# Shaping a nanobody against UPF0102 protein SO_0299

A leucine projects from the first helix of UPF0102 protein SO_0299, offering a nonpolar foothold beside two isoleucines on neighboring strands. Around this patch lie polar helix residues and loops bearing an aspartate, a threonine and a phenylalanine.

Target sequence: MTLGQQAESLAQSYLEQQGLSFVERNVRYPFGEIDLVMRHKKYWVFVEVKYRSANQFGGAIQALSKAQIGRIRMAASHYLQSHKLDVPCRFDVVAIEDTQIQWLVDAF

Starting nanobody: QLQLVESGGGLVQAGGSMRLSCAASRNFPAYYIGWHRQAPGKQRELVAKIFLGRISYADSVKGRFTISRDNTKNTVYLQMNSLKVEDTAVYYCAAVLYLDFKMYWGQGTQVTVSS

A model of the two together, with the target as the first chain:
Amino acid sequence: MTLGQQAESLAQSYLEQQGLSFVERNVRYPFGEIDLVMRHKKYWVFVEVKYRSANQFGGAIQALSKAQIGRIRMAASHYLQSHKLDVPCRFDVVAIEDTQIQWLVDAF
Amino acid sequence: QLQLVESGGGLVQAGGSMRLSCAASRNFPAYYIGWHRQAPGKQRELVAKIFLGRISYADSVKGRFTISRDNTKNTVYLQMNSLKVEDTAVYYCAAVLYLDFKMYWGQGTQVTVSS
């Protein structure tokens, strides 16, 4: 299991503990991808998982670029369309840094 | 409810070796395990960690210290070689569990390196 897969699994468990329901992981399209698809009440929640490199002491979690955000939005739009979902959705970020997990609701 | 107990500290001559143990009161599925230390008058600092299965060390101890874990014994170790007077500190183990995302600390064990 890669570091990214471990971080995504940790993020999923954290969000489930916060009351969200898991739908699926690692939705990939040629034009973008979604780390986690979750549900909260009526919302479909598309989650990007960020983590500090385990190889580095004191490393910082990098902000999402405008291009990365665009690819995630495009992937989510295609996901909703292909599953024939006409539902409210939002984009969350889970940032994992050593002992800390930050959940940024509606981050973009 | 999880308890972490450090042991293995004491007095050691510079250049010597020492192995610290951190025994958990039960199985502890953790995504973060760390050894931290606090020298007199200084802030607690991270020495070695296992984060999402990856091991890393502070520059000051790299090559001299080794963190390891024995899951069958619910124990984390810190092997300290080529000890320096500057390594004198109280050493704490810490863990953050998958189940509750709560950080647990041991009570600490004193390591004193004499010249």
């Amino acid at each position: 299991m890669t570091l990214g897969q471990q971080a995504e699994s940790l993020a999923q468990s954290y969000l489930e503990q916060q009351g969200l329901s898991f739908v699926e992981r690692n939705v990939r399209y040629p034009f973008g991808e979604i780390d986690l698809v979750m549900r909260h009440k009526k919302y479909w929640v598309f989650v990007e998982v960020k983590y500090r490199s385990a190889n580095q002491f004191g490393g910082a979690i990098q902000a999402l670029s405008k291009a990365q955000i665009g690819r995630i939005r495009m992937a989510a739009s295609h996901y909703l369309q292909s599953h024939k979902l006409d539902v409210p959705c939002r984009f969350d970020v889970v940032a994992i840094e050593d002992t800390q997990i930050q959940w940024l609701v509606d981050a973009f | 409810q999880l308890q972490l107990v450090e042991s293995g500290g004491g007095l050691v001559q510079a250049g010597g070796s020492m192995r610290l143990s951190c025994a958990a009161s039960r199985n502890f599925p953790a995504y973060y395990i760390g050894w931290h230390r606090q020298a007199p008058g200084k802030q607690r600092e991270l020495v070695a960690k296992i984060f999402l299965g990856r091991i890393s060390y502070a520059d000051s101890v790299k090559g001299r210290f080794t963190i390891s874990r024995d899951n069958t014994k619910n124990t984390v170790y810190l092997q300290m070689n080529s000890l320096k007077v500057e390594d004198t500190a109280v050493y704490y183990c810490a863990a953050v569990l998958y189940l509750d995302f709560k950080m647990y600390w041991g009570q600490g064990t004193q390591v004193t390196v004499s010249s």

Every structure and binding outcome here comes from computation, and none from measurement. Each round mutates the parent, meaning the best design so far. Mutations are always in the binder, mostly in its recognition loops CDR1, CDR2 and CDR3, and target residues are identified as such.

## Round 1: Tyr31→Met and Tyr57→Trp

Tyr31 in CDR1 rests against target Leu10 and Ile101 and hydrogen-bonds to the backbone of target Thr99. Tyr57 in CDR2 only grazes target Phe57.

In this variant, predicted recognition of the target is far poorer than in the parent, and no reliable binding pose emerges. Methionine lacks tyrosine's ring and hydroxyl, but either mutation could be responsible.

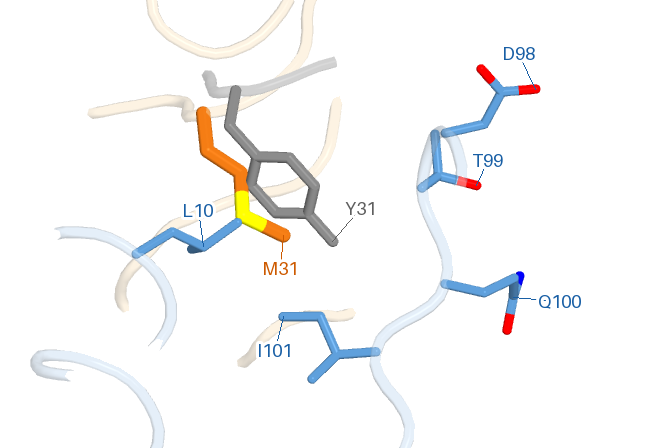
Tyr31→Met, with the old side chain gray, the new one orange, and target residues including Leu10, Thr99 and Ile101 blue. These views use one predicted model apiece and draw its polar contacts as dashes; the description keeps to bonds found in a majority of the models.

## Round 2: Phe51→Lys and Tyr57→Ile

Phe51 in CDR2 contacts target Ala54, Ile96 and Asp98, while Tyr57 sits at the rim.

These mutations may render the binder far less potent at binding the target. The complex cannot be placed with confidence. Burying a lysine against nonpolar residues is plausibly costly, though its effect is not isolated.

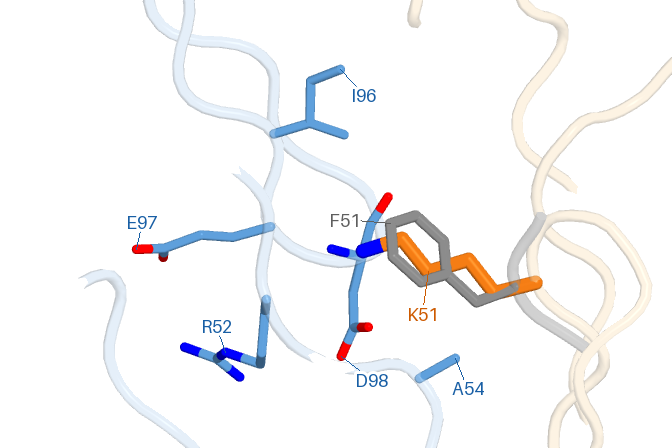
Phe51→Lys, overlaid on the parent's pose near target Ala54, Ile96 and Asp98.

## Round 3: Tyr31→Asp

Tyr31, which bridges target Leu10 on the helix and Ile101 on a strand, now changes alone.

Against the target, this makes for a far worse predicted binder, with no dependable pose. A short, charged aspartate probably cannot replace the ring over these hydrophobic side chains.

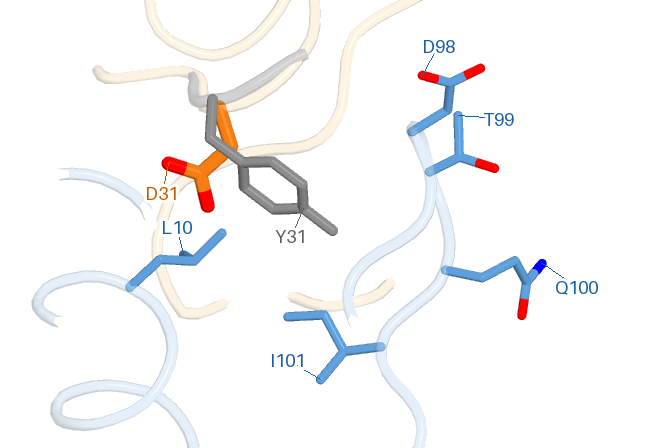
Tyr31→Asp, overlaid on the parent's pose near target Leu10, Thr99 and Ile101.

## Round 4: Phe101→Gly

Phe101 in CDR3 lies along target helix residues Leu10, Ser13, Tyr14 and Gln17 and reaches target Ile101.

With glycine here, the design is likely a far poorer binder than the parent. Its placement is uncertain. Glycine removes the whole side chain and may also loosen the loop.

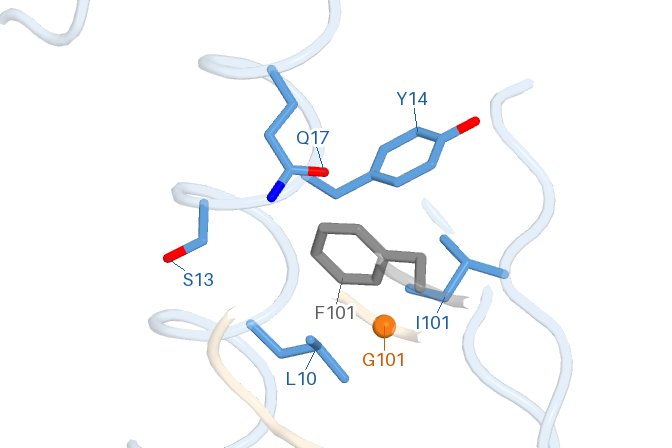
Phe101→Gly beside target Leu10, Ser13, Tyr14, Gln17 and Ile101.

## Round 5: Phe101→Asn

The same ring, set between the target's helix and strand, gives way to an amide.

The takeaway is that predicted binding deteriorates sharply. No convincing complex forms, which suggests that a small polar side chain cannot stand in for a broad nonpolar face.

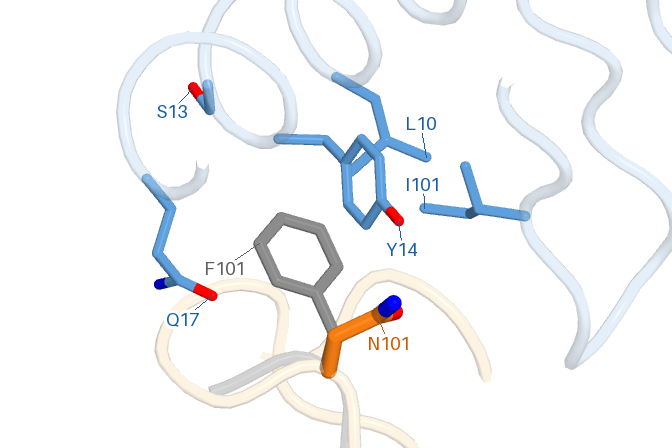
Phe101→Asn, overlaid on the parent's pose near target Leu10, Tyr14 and Ile101.

## Round 6: Tyr31→Asp and Leu99→Val

Tyr31 covers target Leu10 and Ile101, while Leu99 in CDR3 hydrogen-bonds through its backbone to target Gln17.

Modelled recognition is far poorer than in the parent, with no trustworthy pose. Tyr31→Asp does this alone, and valine evidently offers no rescue.

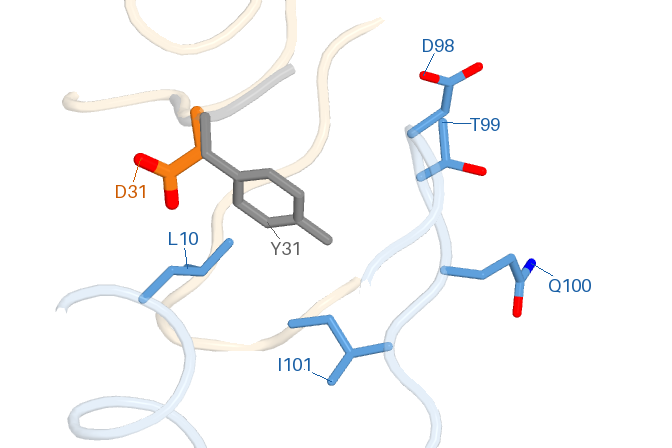
Tyr31→Asp, overlaid on the parent's pose beside target Leu10 and Asp98 through Ile101.

## Round 7: Met103→Pro

Met103, toward the end of CDR3, leans on target Thr99.

Proline is predicted to render the binder far more potent at binding, and this variant becomes the parent. Yet Pro103 scarcely reaches target Thr99. Phe51 gains contact with target Leu3, while Lys49 and Phe51 stop packing against target Asp98. These contacts do not readily explain the gain; proline may restrict CDR3 to a favorable shape.

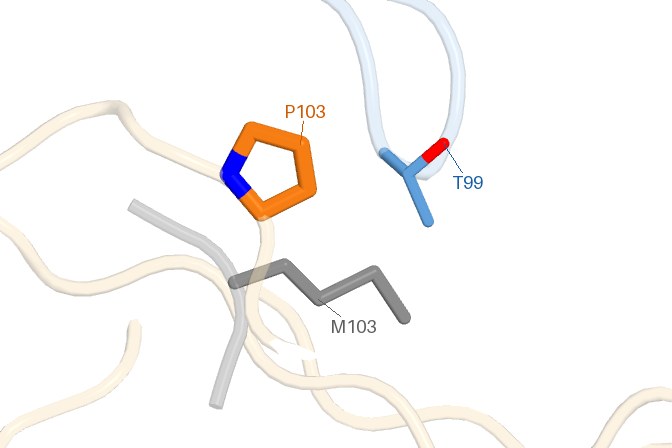
Met103→Pro beside target Thr99.

## Round 8: Ala58→Leu

In the new parent, Ala58 in CDR2 has no consistent contact with the target.

Leucine makes for an essentially unchanged binder in the prediction, so the parent stays. Leu58 reaches target Phe57, while Phe51 loses target Leu3. The two effects may cancel, or both may be minor.

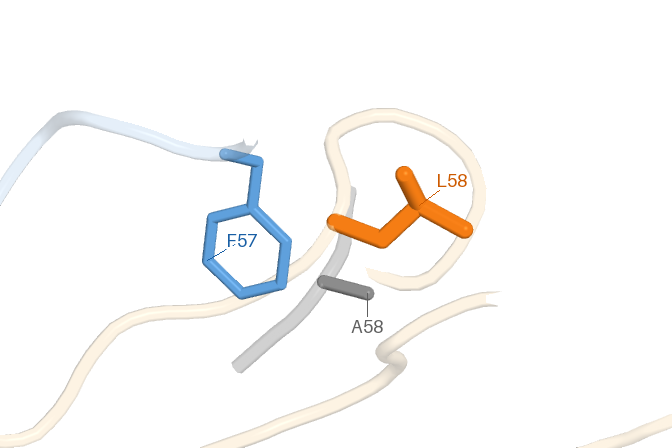
Ala58→Leu beside target Phe57.

## Round 9: Tyr32→Arg and Phe101→Trp

Tyr32 in CDR1 lies against target Asp98 and Thr99, and Phe101 against the target helix.

This variant is likely a far poorer binder than the parent, and its pose is unresolved. Tryptophan may be too bulky, or arginine may lose useful packing despite the nearby acid. The pair leaves the cause open.

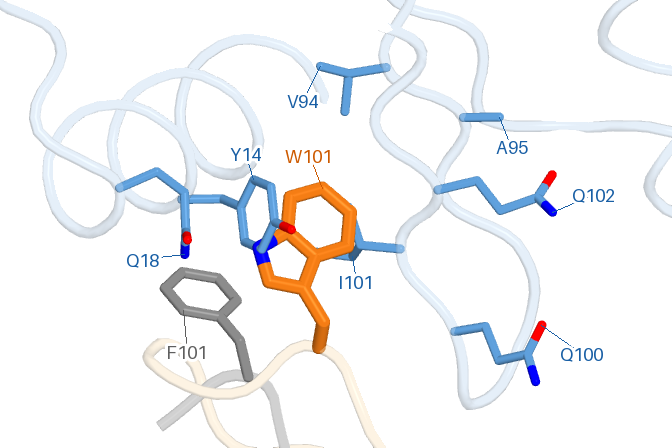
Phe101→Trp, overlaid on the parent's pose near target Tyr14, Gln18, Val94 and Ile101.

## Round 10: Leu52→Phe and Ala58→Leu

Leu52 in CDR2 touches target Leu3 and Gln6, while Ala58 has no stable partner.

Here, predicted binding improves, and both mutations are carried forward. Phe52 keeps those contacts and adds target Ala7 and Leu10, and Leu58 meets target Phe57. Since Ala58→Leu alone is neutral, the gain probably comes from the ring covering more of the helix.

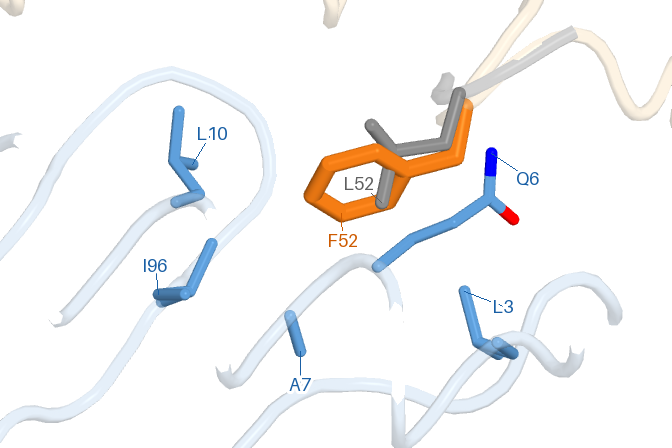
Leu52→Phe beside target Leu3, Gln6, Ala7 and Leu10.

## Round 11: Leu99→Ser

Leu99 engages target Gln17 only through a hydrogen bond from its own backbone.

In the serine variant, computed recognition improves, making it the new parent. Ser99 keeps the same bond, so contacts do not explain the difference. A small polar residue may better suit a position whose side chain has no target surface to cover.

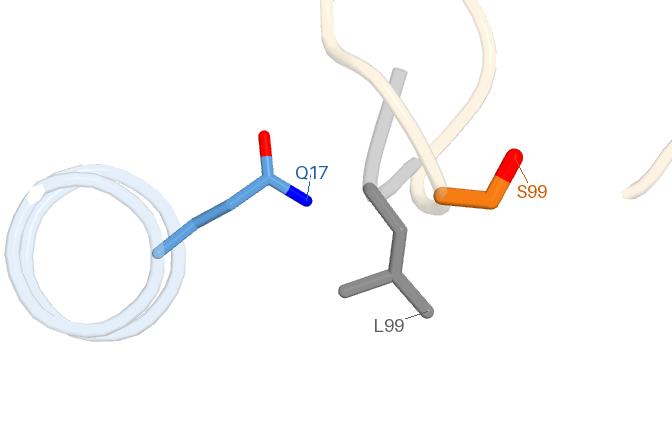
Leu99→Ser beside target Gln17.

## Round 12: Phe101→Leu

Phe101 still spans target Leu10, Ser13, Tyr14, Gln17 and Ile101.

Leucine may render the binder far less potent at binding than the parent. It retains target Leu10, Tyr14 and Ile101 but loses Ser13 and Gln17. Elsewhere, Tyr31 gains target Ile96, and Lys49 approaches the similarly charged target Arg52. Hydrophobicity alone appears insufficient at position 101, where the ring's reach and flat shape probably matter.

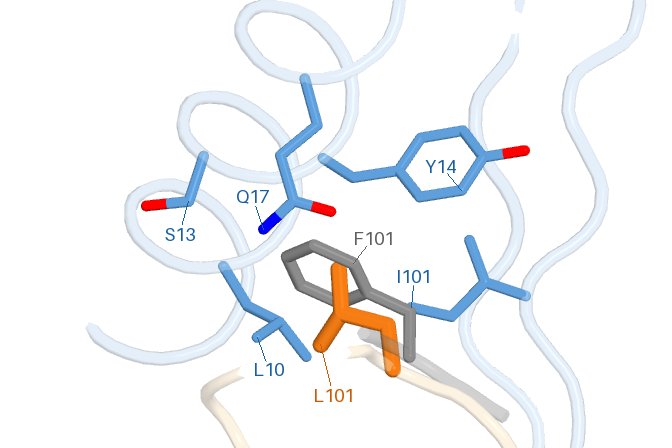
Phe101→Leu beside target Leu10, Ser13, Tyr14, Gln17 and Ile101.

## Round 13: Phe52→Ser and Arg54→Met

Phe52 covers target Leu3, Gln6, Ala7 and Leu10, and its backbone hydrogen-bonds to that glutamine. Arg54 in CDR2 touches target Leu3 and hydrogen-bonds to target Gln6 and the backbone of target Met1.

The pair makes for a far worse predicted binder. Ser52 holds only target Gln6, and Met54 only target Leu3. Phe51 gains target Leu10, but Lys49 loses its hydrogen bond to the backbone of target Gln56. Lost packing and lost polar bonds may both contribute.

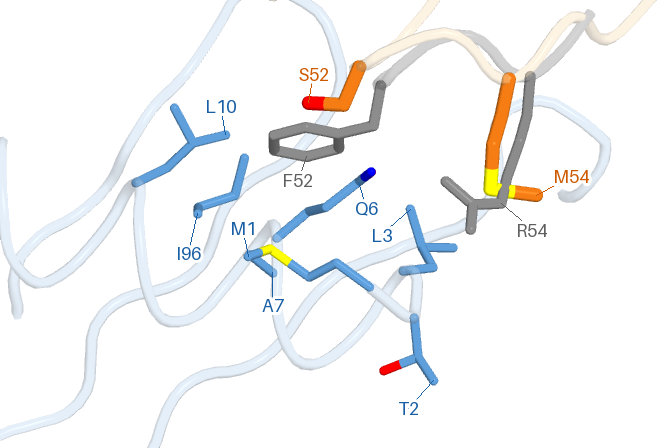
Phe52→Ser and Arg54→Met beside target Met1, Leu3, Gln6, Ala7 and Leu10.

## Round 14: Pro103→Thr

Pro103 makes only glancing contact with target Thr99.

With threonine, the design is likely a poorer binder than the parent, even though Thr103 packs against target Thr99 and hydrogen-bonds to its backbone. Methionine and threonine both touch more than proline and fare worse, which points to loop conformation as the probable explanation.

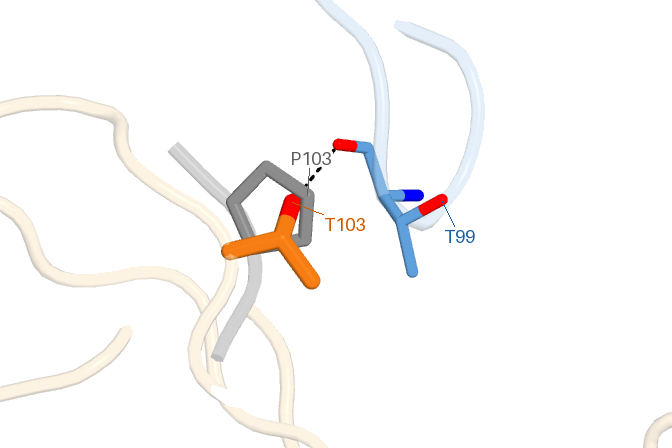
Pro103→Thr beside target Thr99.

## Round 15: Phe52→Asn

Phe52, which follows the target helix from Leu3 to Leu10, changes on its own.

The result is that modelled binding deteriorates greatly. Asn52 keeps the backbone hydrogen bond and packing with target Gln6 but loses its nonpolar partners. Target Leu10 gains contact with Phe51 and loses it with Phe101. The backbone bond apparently cannot compensate for the missing ring.

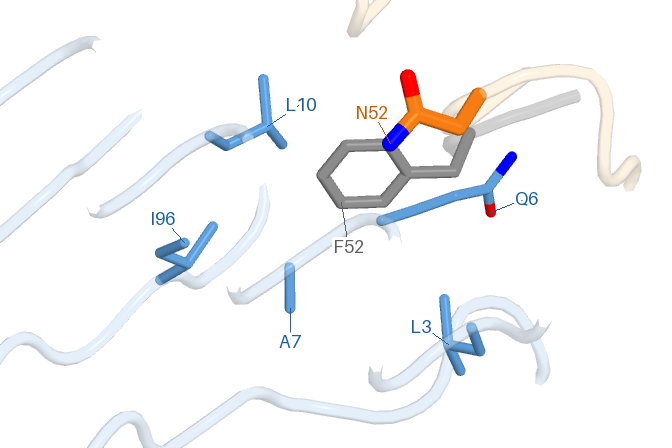
Phe52→Asn beside target Leu3, Gln6, Ala7 and Leu10.

## Round 16: Phe52→Lys

A long, flexible side chain replaces the ring over target Leu3, Gln6, Ala7 and Leu10.

Predicted recognition is far poorer than in the parent, and no credible pose is found. Lysine has length, but its charge probably suits this largely nonpolar face poorly.

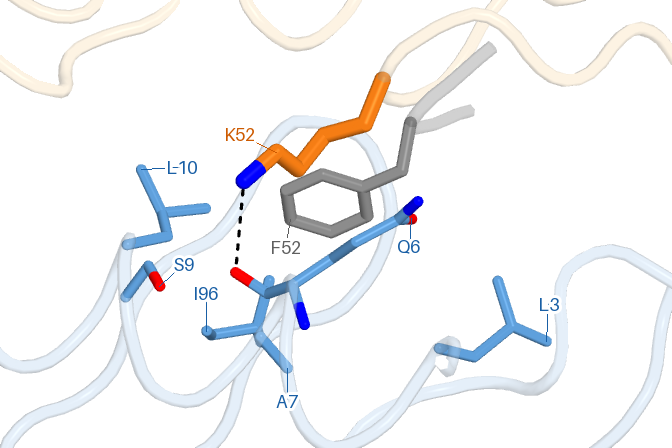
Phe52→Lys beside target Leu3, Gln6, Ala7, Ser9 and Leu10.

## Round 17: Phe101→Ser

Serine replaces the ring that contacts the target helix from Leu10 to Gln17.

This may render the binder far less potent at binding. The modelled complex is unreliable, as with glycine and asparagine, presumably because serine leaves the same surface uncovered.

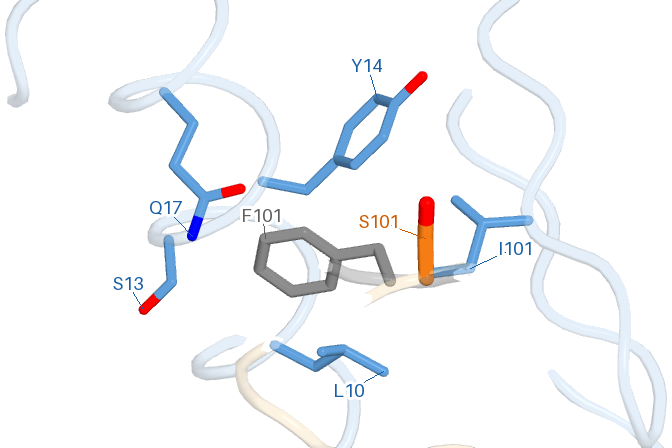
Phe101→Ser beside target Leu10, Ser13, Tyr14, Gln17 and Ile101.

## Round 18: Phe52→Leu and Phe101→Thr

The two phenylalanines cover adjoining stretches of the helix and share target Leu10.

Together, the mutations make for a far worse predicted binder without a well-defined pose. Earlier rounds suggest that both are unfavorable, though their shares cannot be separated here.

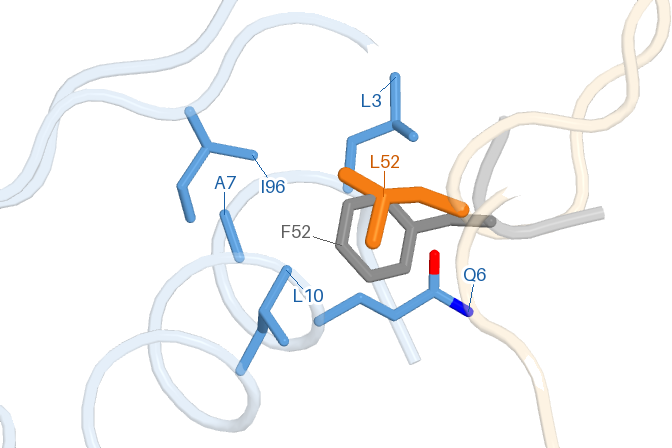
Phe52→Leu beside target Leu3, Gln6, Ala7 and Leu10.

## The best-ranked design

The variant from round 11 ranks highest and is predicted to bind far better than the start. It carries Leu52→Phe, Ala58→Leu, Leu99→Ser and Met103→Pro.

Final sequence: QLQLVESGGGLVQAGGSMRLSCAASRNFPAYYIGWHRQAPGKQRELVAKIFFGRISYLDSVKGRFTISRDNTKNTVYLQMNSLKVEDTAVYYCAAVLYSDFKPYWGQGTQVTVSS

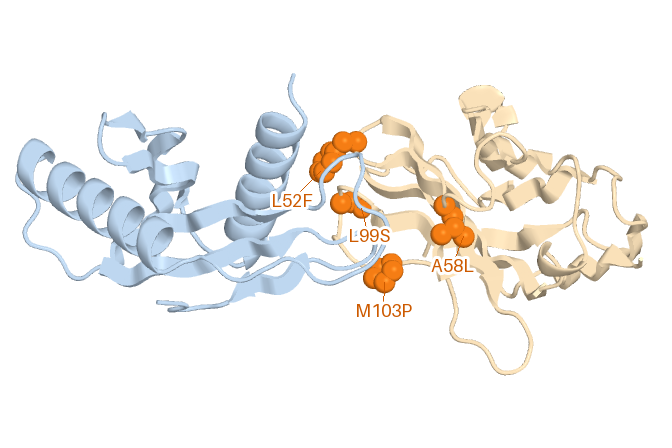
The final complex, with the target pale blue, the binder pale orange, and side chains that differ from the start as orange spheres.

## What this target wants from a binder

The predictions favor aromatic rings gathered around target Leu10. Phe52 covers the early part of the helix, Phe101 continues along it to target Gln17, and Tyr31 bridges to target Ile101. Around this core, Phe51 contacts target Leu3 and Ile96, Arg54 hydrogen-bonds near the target's amino terminus, and Lys49 forms a salt bridge with target Asp98, although no round isolates these supporting residues.

In CDR3, the predictions prefer proline at 103 and serine over leucine at 99, neither of which adds a contact of its own. Position 58 accepts alanine or leucine.

They disfavor aspartate at 31, small polar or charged residues at 52, and every smaller replacement tried at 101, even leucine. An added contact at the rim, as at 58 or 103, does not by itself improve predicted binding.